# Fitting a minibinder to a phosphoribosyltransferase domain, swap by swap

The target is a phosphoribosyltransferase domain-containing protein from Candidatus Magasanikbacteria, and the binder is a 65-residue minibinder.

Target sequence: MAISPQTFLLIAPPFSAATPLLAGSPLQSISSLFVYHEDQAIGKLIKQFKYGHAHAMKELWEQMLEISLNIPANINADASIIPIPLYRRRERERGYNQAMLLAQIVAKKYSFPLQTNLKRIRETKQQVKLHRDERWANVSEAFAWKSTTPPPPKIILVDDVYTTGATMMSAAETLLAAGAKEVHGFVLAKG

Starting design: MKRLRREGDRWYLEFRVDGNRFTVVASDDGTFELIMDPDLDDLTPEQFRAIYRAIIELMRAVAAQ

The two are predicted to dock like this:
Amino acid sequence: MAISPQTFLLIAPPFSAATPLLAGSPLQSISSLFVYHEDQAIGKLIKQFKYGHAHAMKELWEQMLEISLNIPANINADASIIPIPLYRRRERERGYNQAMLLAQIVAKKYSFPLQTNLKRIRETKQQVKLHRDERWANVSEAFAWKSTTPPPPKIILVDDVYTTGATMMSAAETLLAAGAKEVHGFVLAKG
Amino acid sequence: MKRLRREGDRWYLEFRVDGNRFTVVASDDGTFELIMDPDLDDLTPEQFRAIYRAIIELMRAVAAQ
């Protein structure tokens, strides 16, 4: 119901259900709290998080997730949380990784182990000879599992937004290749 | 001033920040609407925080049903 030019915020129901993905996907499911629309208030609120007011928004996200996050029992049993890493340069500029903040909230709520051994290893400017480097096909988003032990068998990958899924699927491929058995995604907003 | 009210399947939370009036509406199906009076092009950080708090309060009200 609007009194002026219509303005509205479309948010997914408070309870997120895991959405199965097509067979053959490295990511078995994706869950989200909100539906992402770039032009609506939720997109503005998430983007504002990226520009230096994260501390105040983190507390509000904690409260929202406490009310509405409900990971199904078949997924949450024996799961471990892994945040999608940022490029090191971007993390330095902001001082934090939004995926890490969300991962900490989820891990605390469910008492999941939180692991940070997934790294983004893409080096800038080293790609000037891309057509001559056959390794390029295996490192498209450039993730690596950096540990002496394999990743946990069941993983929930965490990021703030899922649109095309390319980043999260690349990370999931890396984890499966390193020995994980099933990988699920959780994001704050899905487009 | 902050007023929580229910009409049918909907909850309304009206509040003011910086002299502007805002209403957040939550429906039983979990959808939310934001109404601004006047309709603003940009929101201040305090207005964004107030909207988030209103959403959280309404999420709690819906969940308590």

Every structure and every verdict on binding here is a computer prediction, and no experiment stands behind any of them.

## 1. E33K + F48W + M59R

The starting design is the first parent. Its E33, on a strand, only grazes the target's M1 and F8. F48, on the helix, lies against the target's K44, L45 and Q48, and M59, further along that helix, covers M64 and I67. The swaps make E33 a lysine, F48 a tryptophan and M59 an arginine.

Predicted affinity stays about level, so the parent is kept. W48 reaches the target's A41, K44, L45 and L60 and hydrogen-bonds to Q48, while K33 settles on F8. R59, though, leaves M64 and I67, and the whole pose shifts, with Y52 losing L45 and M57. The likely reading is that the larger aromatic's gains are offset by losses elsewhere on the helix.

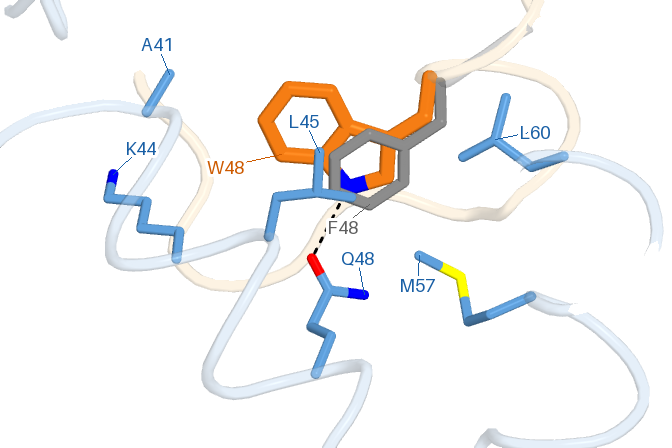
Close-up of F48W, with the old side chain in gray, the new one in orange and the target's A41, K44, L45, Q48, M57 and L60 in blue; the old binder is laid onto the new pose. Each close-up shows one of several predicted models, with close polar atoms joined by dashes; the text follows the consensus of the predictions, so the two can differ.

## 2. I35T + D39E

I35 sits on the binder's last strand and rests on the target's A2. D39, in the loop that follows, just reaches P5. Here I35 becomes threonine, smaller and more polar, and D39 becomes glutamate, which keeps the negative charge on a longer side chain.

Binding is predicted to be neither stronger nor weaker, and the parent stays. E39 now hydrogen-bonds to the target's Q6 and lies against it, and the neighboring L34 pairs with Q6 through the backbone. T35 has only a light touch on P5. Perhaps the polar gain at 39 makes up for the lost greasy contact at 35, but the pair can't show each swap's share.

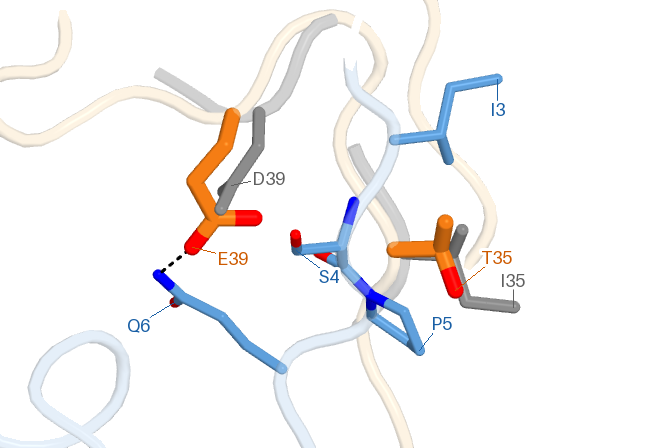
Close-up of D39E and I35T near the target's I3, S4, P5 and Q6, with the old binder laid onto the new pose.

## 3. D29E

D29 lies in a loop and has no steady contact with the target. The swap to glutamate keeps the charge and adds a little length.

The complex is predicted to be about as stable as before, so the parent doesn't change. E29 manages only a glancing contact with the target's A12. That fits a mild swap, acid for acid, at a position outside the main interface.

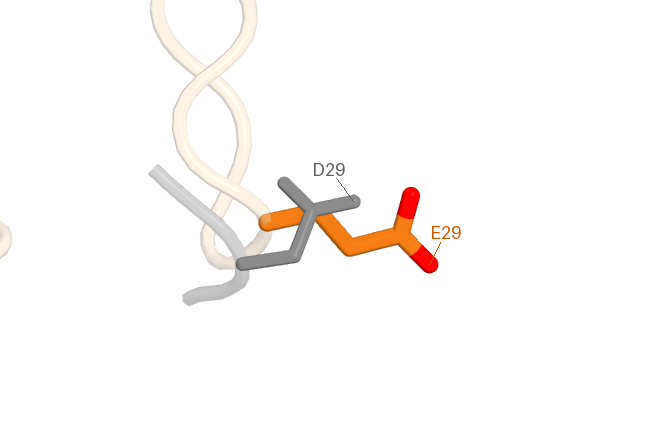
Close-up of D29E, where no target residue is close enough to be drawn.

## 4. Y52R

Y52 is in the middle of the binder's helix. Its ring lies among the target's L45, M57, L60, W61 and M64, and it also hydrogen-bonds to W61. Arginine replaces the ring with a long, positively charged chain.

This swap is predicted to weaken binding, and the parent is kept. The model no longer settles on a reliable placement, so new contacts can't be read from it. A likely reason is that a charged side chain is a poor replacement for an aromatic one among so many greasy neighbors.

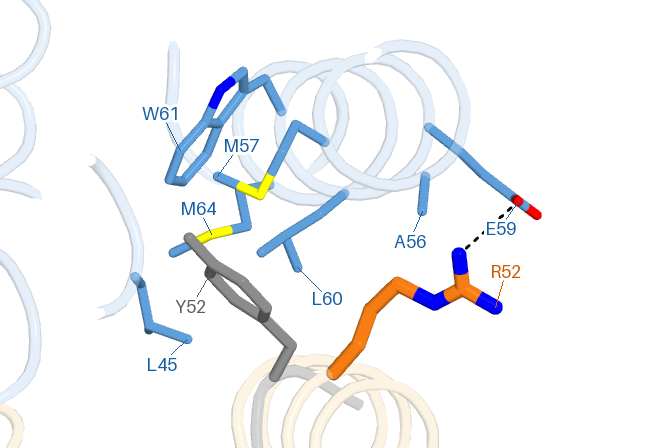
Close-up of Y52R with the target's L45, A56, M57, E59, L60, W61 and M64.

## 5. R16E + D29E + R49Q

R16, on a strand, and D29, in its loop, have no steady contact with the target. R49 is on the helix, where it skims the target's A56 and L60. The swaps turn R16 and D29 into glutamates and R49 into glutamine, which is shorter and uncharged.

Together they are predicted to strengthen binding, and this design becomes the new parent. Q49 now lies firmly against the target's L60, and Y52 picks up F49. E16 and E29 still touch nothing steadily. Losing a charge beside L60 may help, but R49Q was not tested by itself, so the gain belongs to the trio.

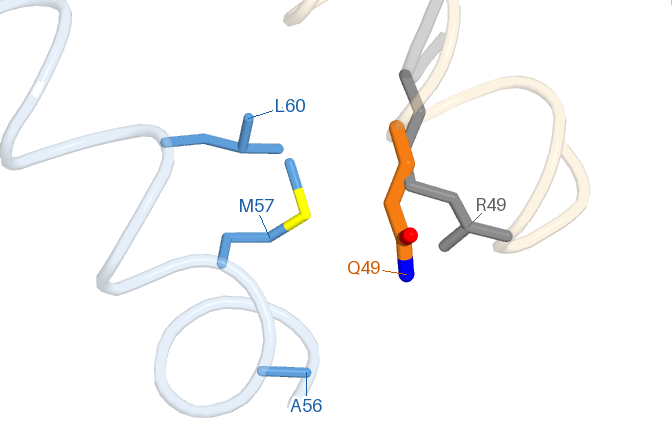
Close-up of R49Q with the target's A56, M57 and L60.

## 6. F48I

In the new parent, F48 spreads over the target's L45, Q48, F49, H53 and M57. Isoleucine is still greasy, but smaller and without a ring.

Predicted affinity increases by a large margin, and F48I is carried forward. The contacts don't fully explain it. I48 keeps only L45 and M57, and the binder's R53 and R60 lose their packing on L60 and I67, while L43 gains K44. One inference is that a compact aliphatic side chain suits L45 and M57 better than a bulky ring does. Since this swap was made alone, the gain is its own.

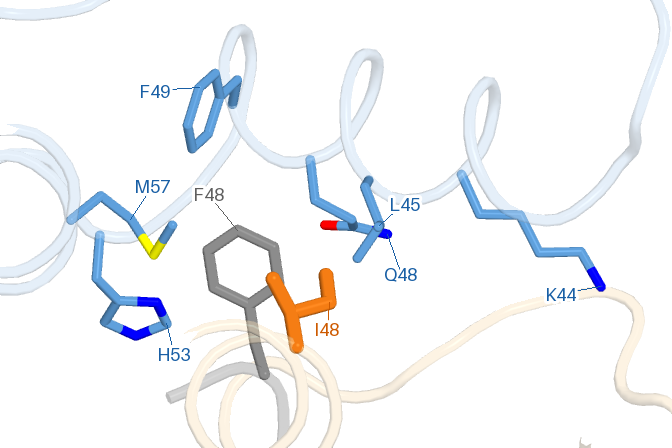
Close-up of F48I with the target's K44, L45, Q48, F49, H53 and M57.

## 7. Q49I + Y52I

Both residues are on the helix. Q49 lies on the target's L60, and Y52 covers L45, M57, L60, W61 and M64. Both become isoleucine, so one position loses its polar group and the other its ring and hydroxyl.

The double swap is predicted to destabilize the complex severely, and the parent stays. I49 keeps L60, but I52 no longer reaches M64, and the salt bridge between the binder's D39 and the target's K44 disappears. The smaller, ringless side chain at 52 probably fills this patch less well, though the pair leaves the blame shared.

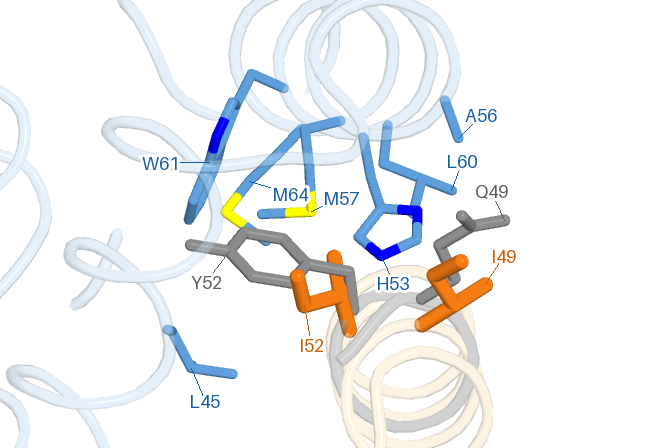
Close-up of Y52I and Q49I with the target's L45, H53, A56, M57, L60, W61 and M64.

## 8. Y52F + R53Y

Y52 again starts on the target's L45, M57, L60, W61 and M64, while its neighbor R53 only skims L60. Phenylalanine keeps the ring at 52 and drops the hydroxyl. Tyrosine at 53 trades a charge for a ring.

Predicted affinity decreases sharply, so the parent is retained. Y53 does settle on L60, and F52 finds F34, A41 and I42, but it gives up M57 and W61. Elsewhere, the D39 salt bridge and L40's backbone hydrogen bond, both to K44, are lost. The new greasy contacts apparently don't repay those losses.

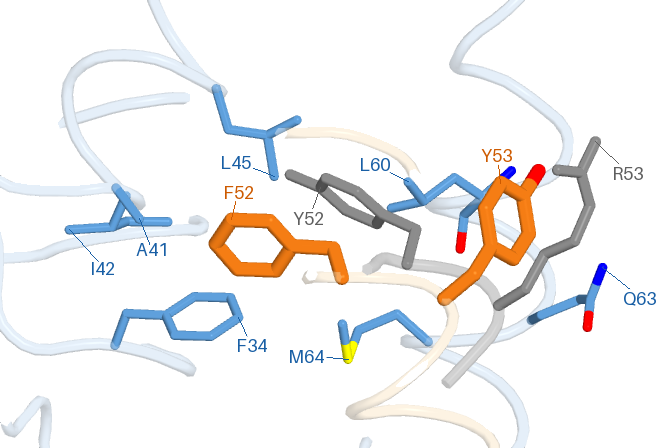
Close-up of Y52F and R53Y with the target's F34, A41, I42, L45, L60, Q63 and M64.

## 9. P38R + D42E + I51V

P38 and D42 are loop residues with no steady contact. I51, on the helix, lies against the target's L45. The swaps bring in arginine at 38, glutamate at 42 and, at 51, valine, which is slightly smaller than isoleucine.

The trio is predicted to weaken binding badly, and the parent holds its place. V51 now only grazes L10 and L45, and R38 does the same with Q6 and F8. The binder's F32 gains backbone pairing with the target's L10, yet both the D39 and L40 links to K44 are gone. Valine's shorter reach may loosen the hold on L45, but the three swaps can't be separated.

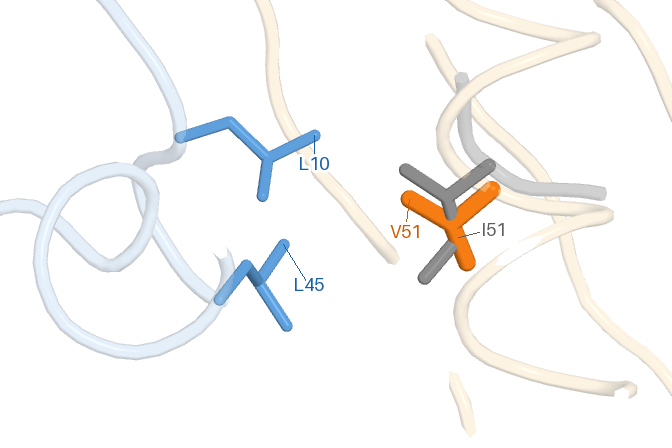
Close-up of I51V with the target's L10 and L45.

## 10. L40M + Y52F

L40, in the loop before the helix, makes a backbone hydrogen bond to the target's K44. Y52 has its usual greasy surroundings of L45, M57, L60, W61 and M64. Methionine goes in at 40, and phenylalanine at 52.

The complex is predicted to be far less stable, and the parent is unchanged. M40 has no steady contact, F52 keeps only L45 and M64, and the pose shifts. F32 gains contacts with F8 and L10, while D39 loses its salt bridge with K44. Without its hydroxyl, the ring at 52 may be less well anchored, though L40M could be just as responsible.

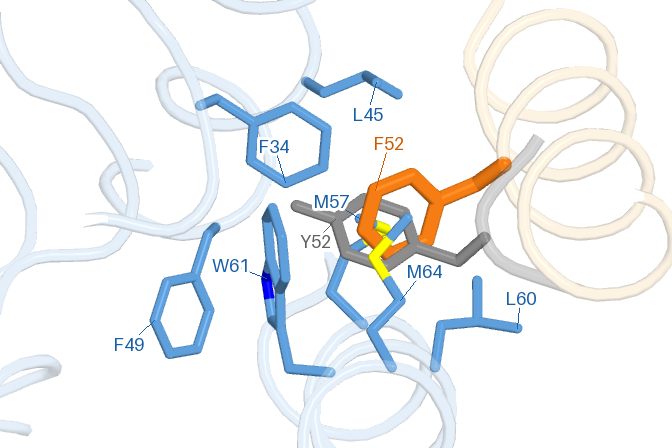
Close-up of Y52F with the target's F34, L45, F49, M57, L60, W61 and M64.

## 11. M36T + L40I

M36, on the last strand, lightly touches the target's P5, T7 and K44. L40 contributes its backbone hydrogen bond to K44. Threonine at 36 is smaller and more polar, and isoleucine at 40 is as greasy as leucine but branched differently.

The pair is predicted to stabilize the complex, and both swaps pass into the new parent. I40 now rests on A41, K44 and L45, and its backbone hydrogen-bonds to Q48 instead. T36 only grazes I3. The salt bridge to K44 moves from the binder's D39 to D41, and Q49 gains a hydrogen bond to H53. The extra greasy contact at 40 is a plausible source of the gain, but M36T can't be ruled out.

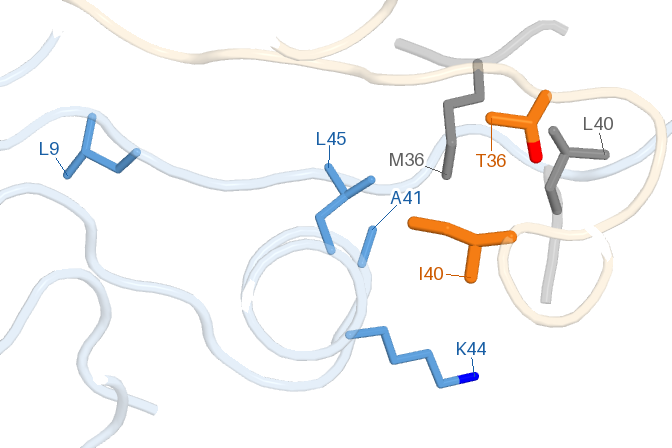
Close-up of L40I and M36T with the target's L9, A41, K44 and L45.

## 12. R60V

R60, near the end of the helix, hydrogen-bonds to the target's Q63 and lies along I67. Valine is short, greasy and uncharged.

Alone, this swap is predicted to weaken binding, and the parent remains. V60 still covers I67 but has no hydrogen bond to Q63. That loss is the likely reason, since valine's side chain has no polar group to offer.

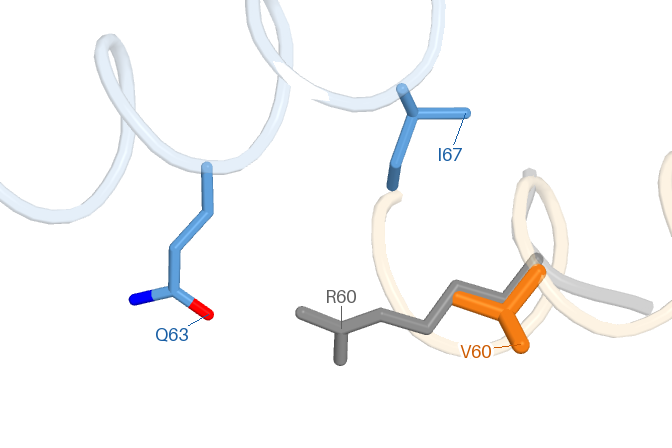
Close-up of R60V with the target's Q63 and I67.

## 13. N20D + T31D + P38K

N20, on a strand, and P38, in the loop, have no steady contact. T31, on the last strand, brushes the target's F8 and L9. Two aspartates and a lysine replace them.

Predicted affinity barely moves, so the parent is kept. D31 lies against P13, and the shifted pose gives F32 backbone pairing with L10 and I11. In exchange, I40 loses K44, L45 and its bond to Q48. Gains along the strand may be balancing losses at the loop.

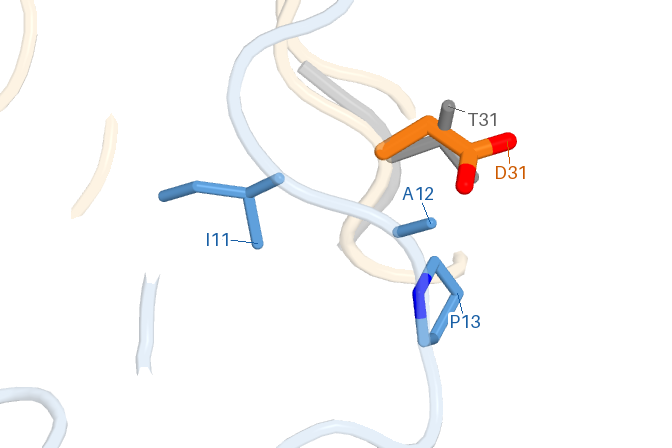
Close-up of T31D with the target's I11, A12 and P13, with the old binder laid onto the new pose.

## 14. G30W + T36F + M59L

G30, on the last strand, pairs through its backbone with the target's L10. T36 just touches I3, and M59, on the helix, covers L10, M64 and I67. Tryptophan and phenylalanine add bulk on the strand, and leucine shortens the side chain at 59.

Together they are predicted to destabilize the complex, and the parent stays. W30 covers I11, A12 and P13, and F36 reaches Q6 and A41. But L59 holds only I67, and I40 loses L45 and its bond to Q48. More aromatic surface on the strand seems not to offset what the helix and loop give up.

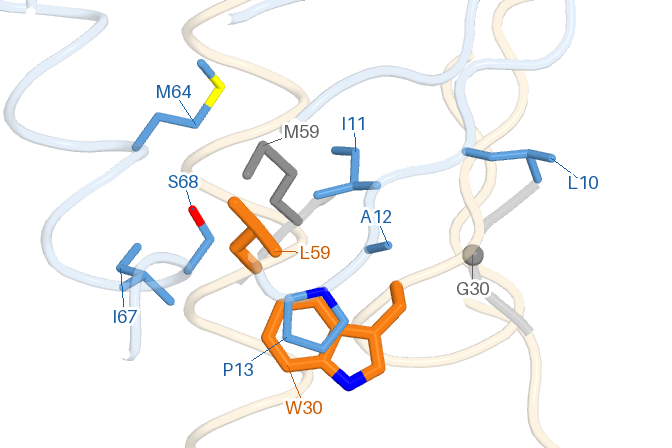
Close-up of G30W and M59L with the target's L10, I11, A12, P13, M64, I67 and S68.

## 15. I35V + D37Q + I56L

I35 and D37, on the last strand, lie on the target's P5 and I3. I56, on the helix, covers L60, Q63 and M64. Valine trims 35, glutamine removes the charge at 37, and leucine changes the branching at 56.

Binding is predicted to be far weaker, and the parent is not replaced. V35 keeps P5, Q37 only skims I3, and L56 loses L60. Y52's bond to the backbone of L45 and Q49's bond to H53 also go. These are chemically gentle swaps, so the contacts show where grip is lost but not why the drop is so large.

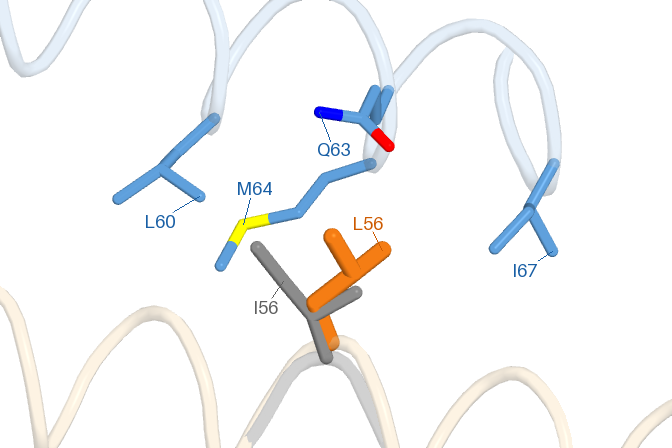
Close-up of I56L with the target's L60, Q63, M64 and I67.

## The final design

The best design is the one from design 11, which carries R16E, D29E, R49Q, F48I, M36T and L40I. It is predicted to bind far more strongly than the start.

Final design: MKRLRREGDRWYLEFEVDGNRFTVVASDEGTFELITDPDIDDLTPEQIQAIYRAIIELMRAVAAQ

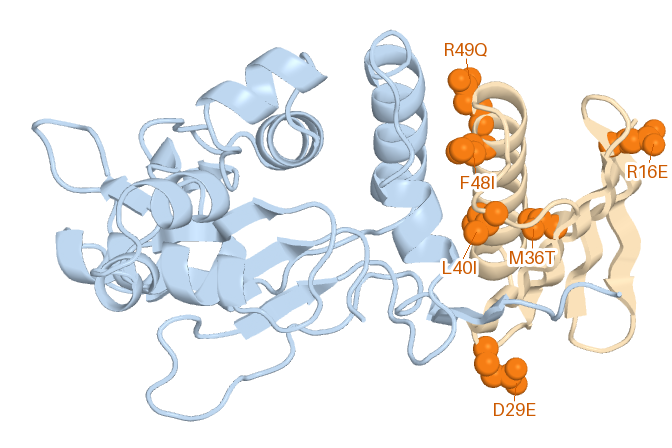
The whole final complex, with the target in pale blue, the binder in pale orange and the side chains that differ from the start as orange spheres.

## What this target wants from a binder

The predictions favor a helix laid over the target's L45, M57, L60, W61 and M64, with tyrosine at binder position 52. Arginine alone weakens predicted binding there, and isoleucine and phenylalanine appear only in combinations that fall sharply. At 48, compact isoleucine clearly beats phenylalanine. At 60, arginine is favored over valine, probably for its hydrogen bond to Q63.

Other lessons are less certain because the swaps came in groups. Glutamine at 49 and isoleucine at 40 both arrived in improving sets. Isoleucine at 51 and 56 and methionine at 59 look worth keeping, though M59R came in a set that stayed level. An acid in the loop, at 39 or 41, can pair with the target's K44.

The last strand contributes mainly backbone pairing, from G30, F32 and L34 to the target's L10, F8 and Q6. Position 29 tolerates a longer acid. What the predictions advise against is charge at 52, losing the polar reach at 60, and adding bulk to the strand at the expense of the helix and loop.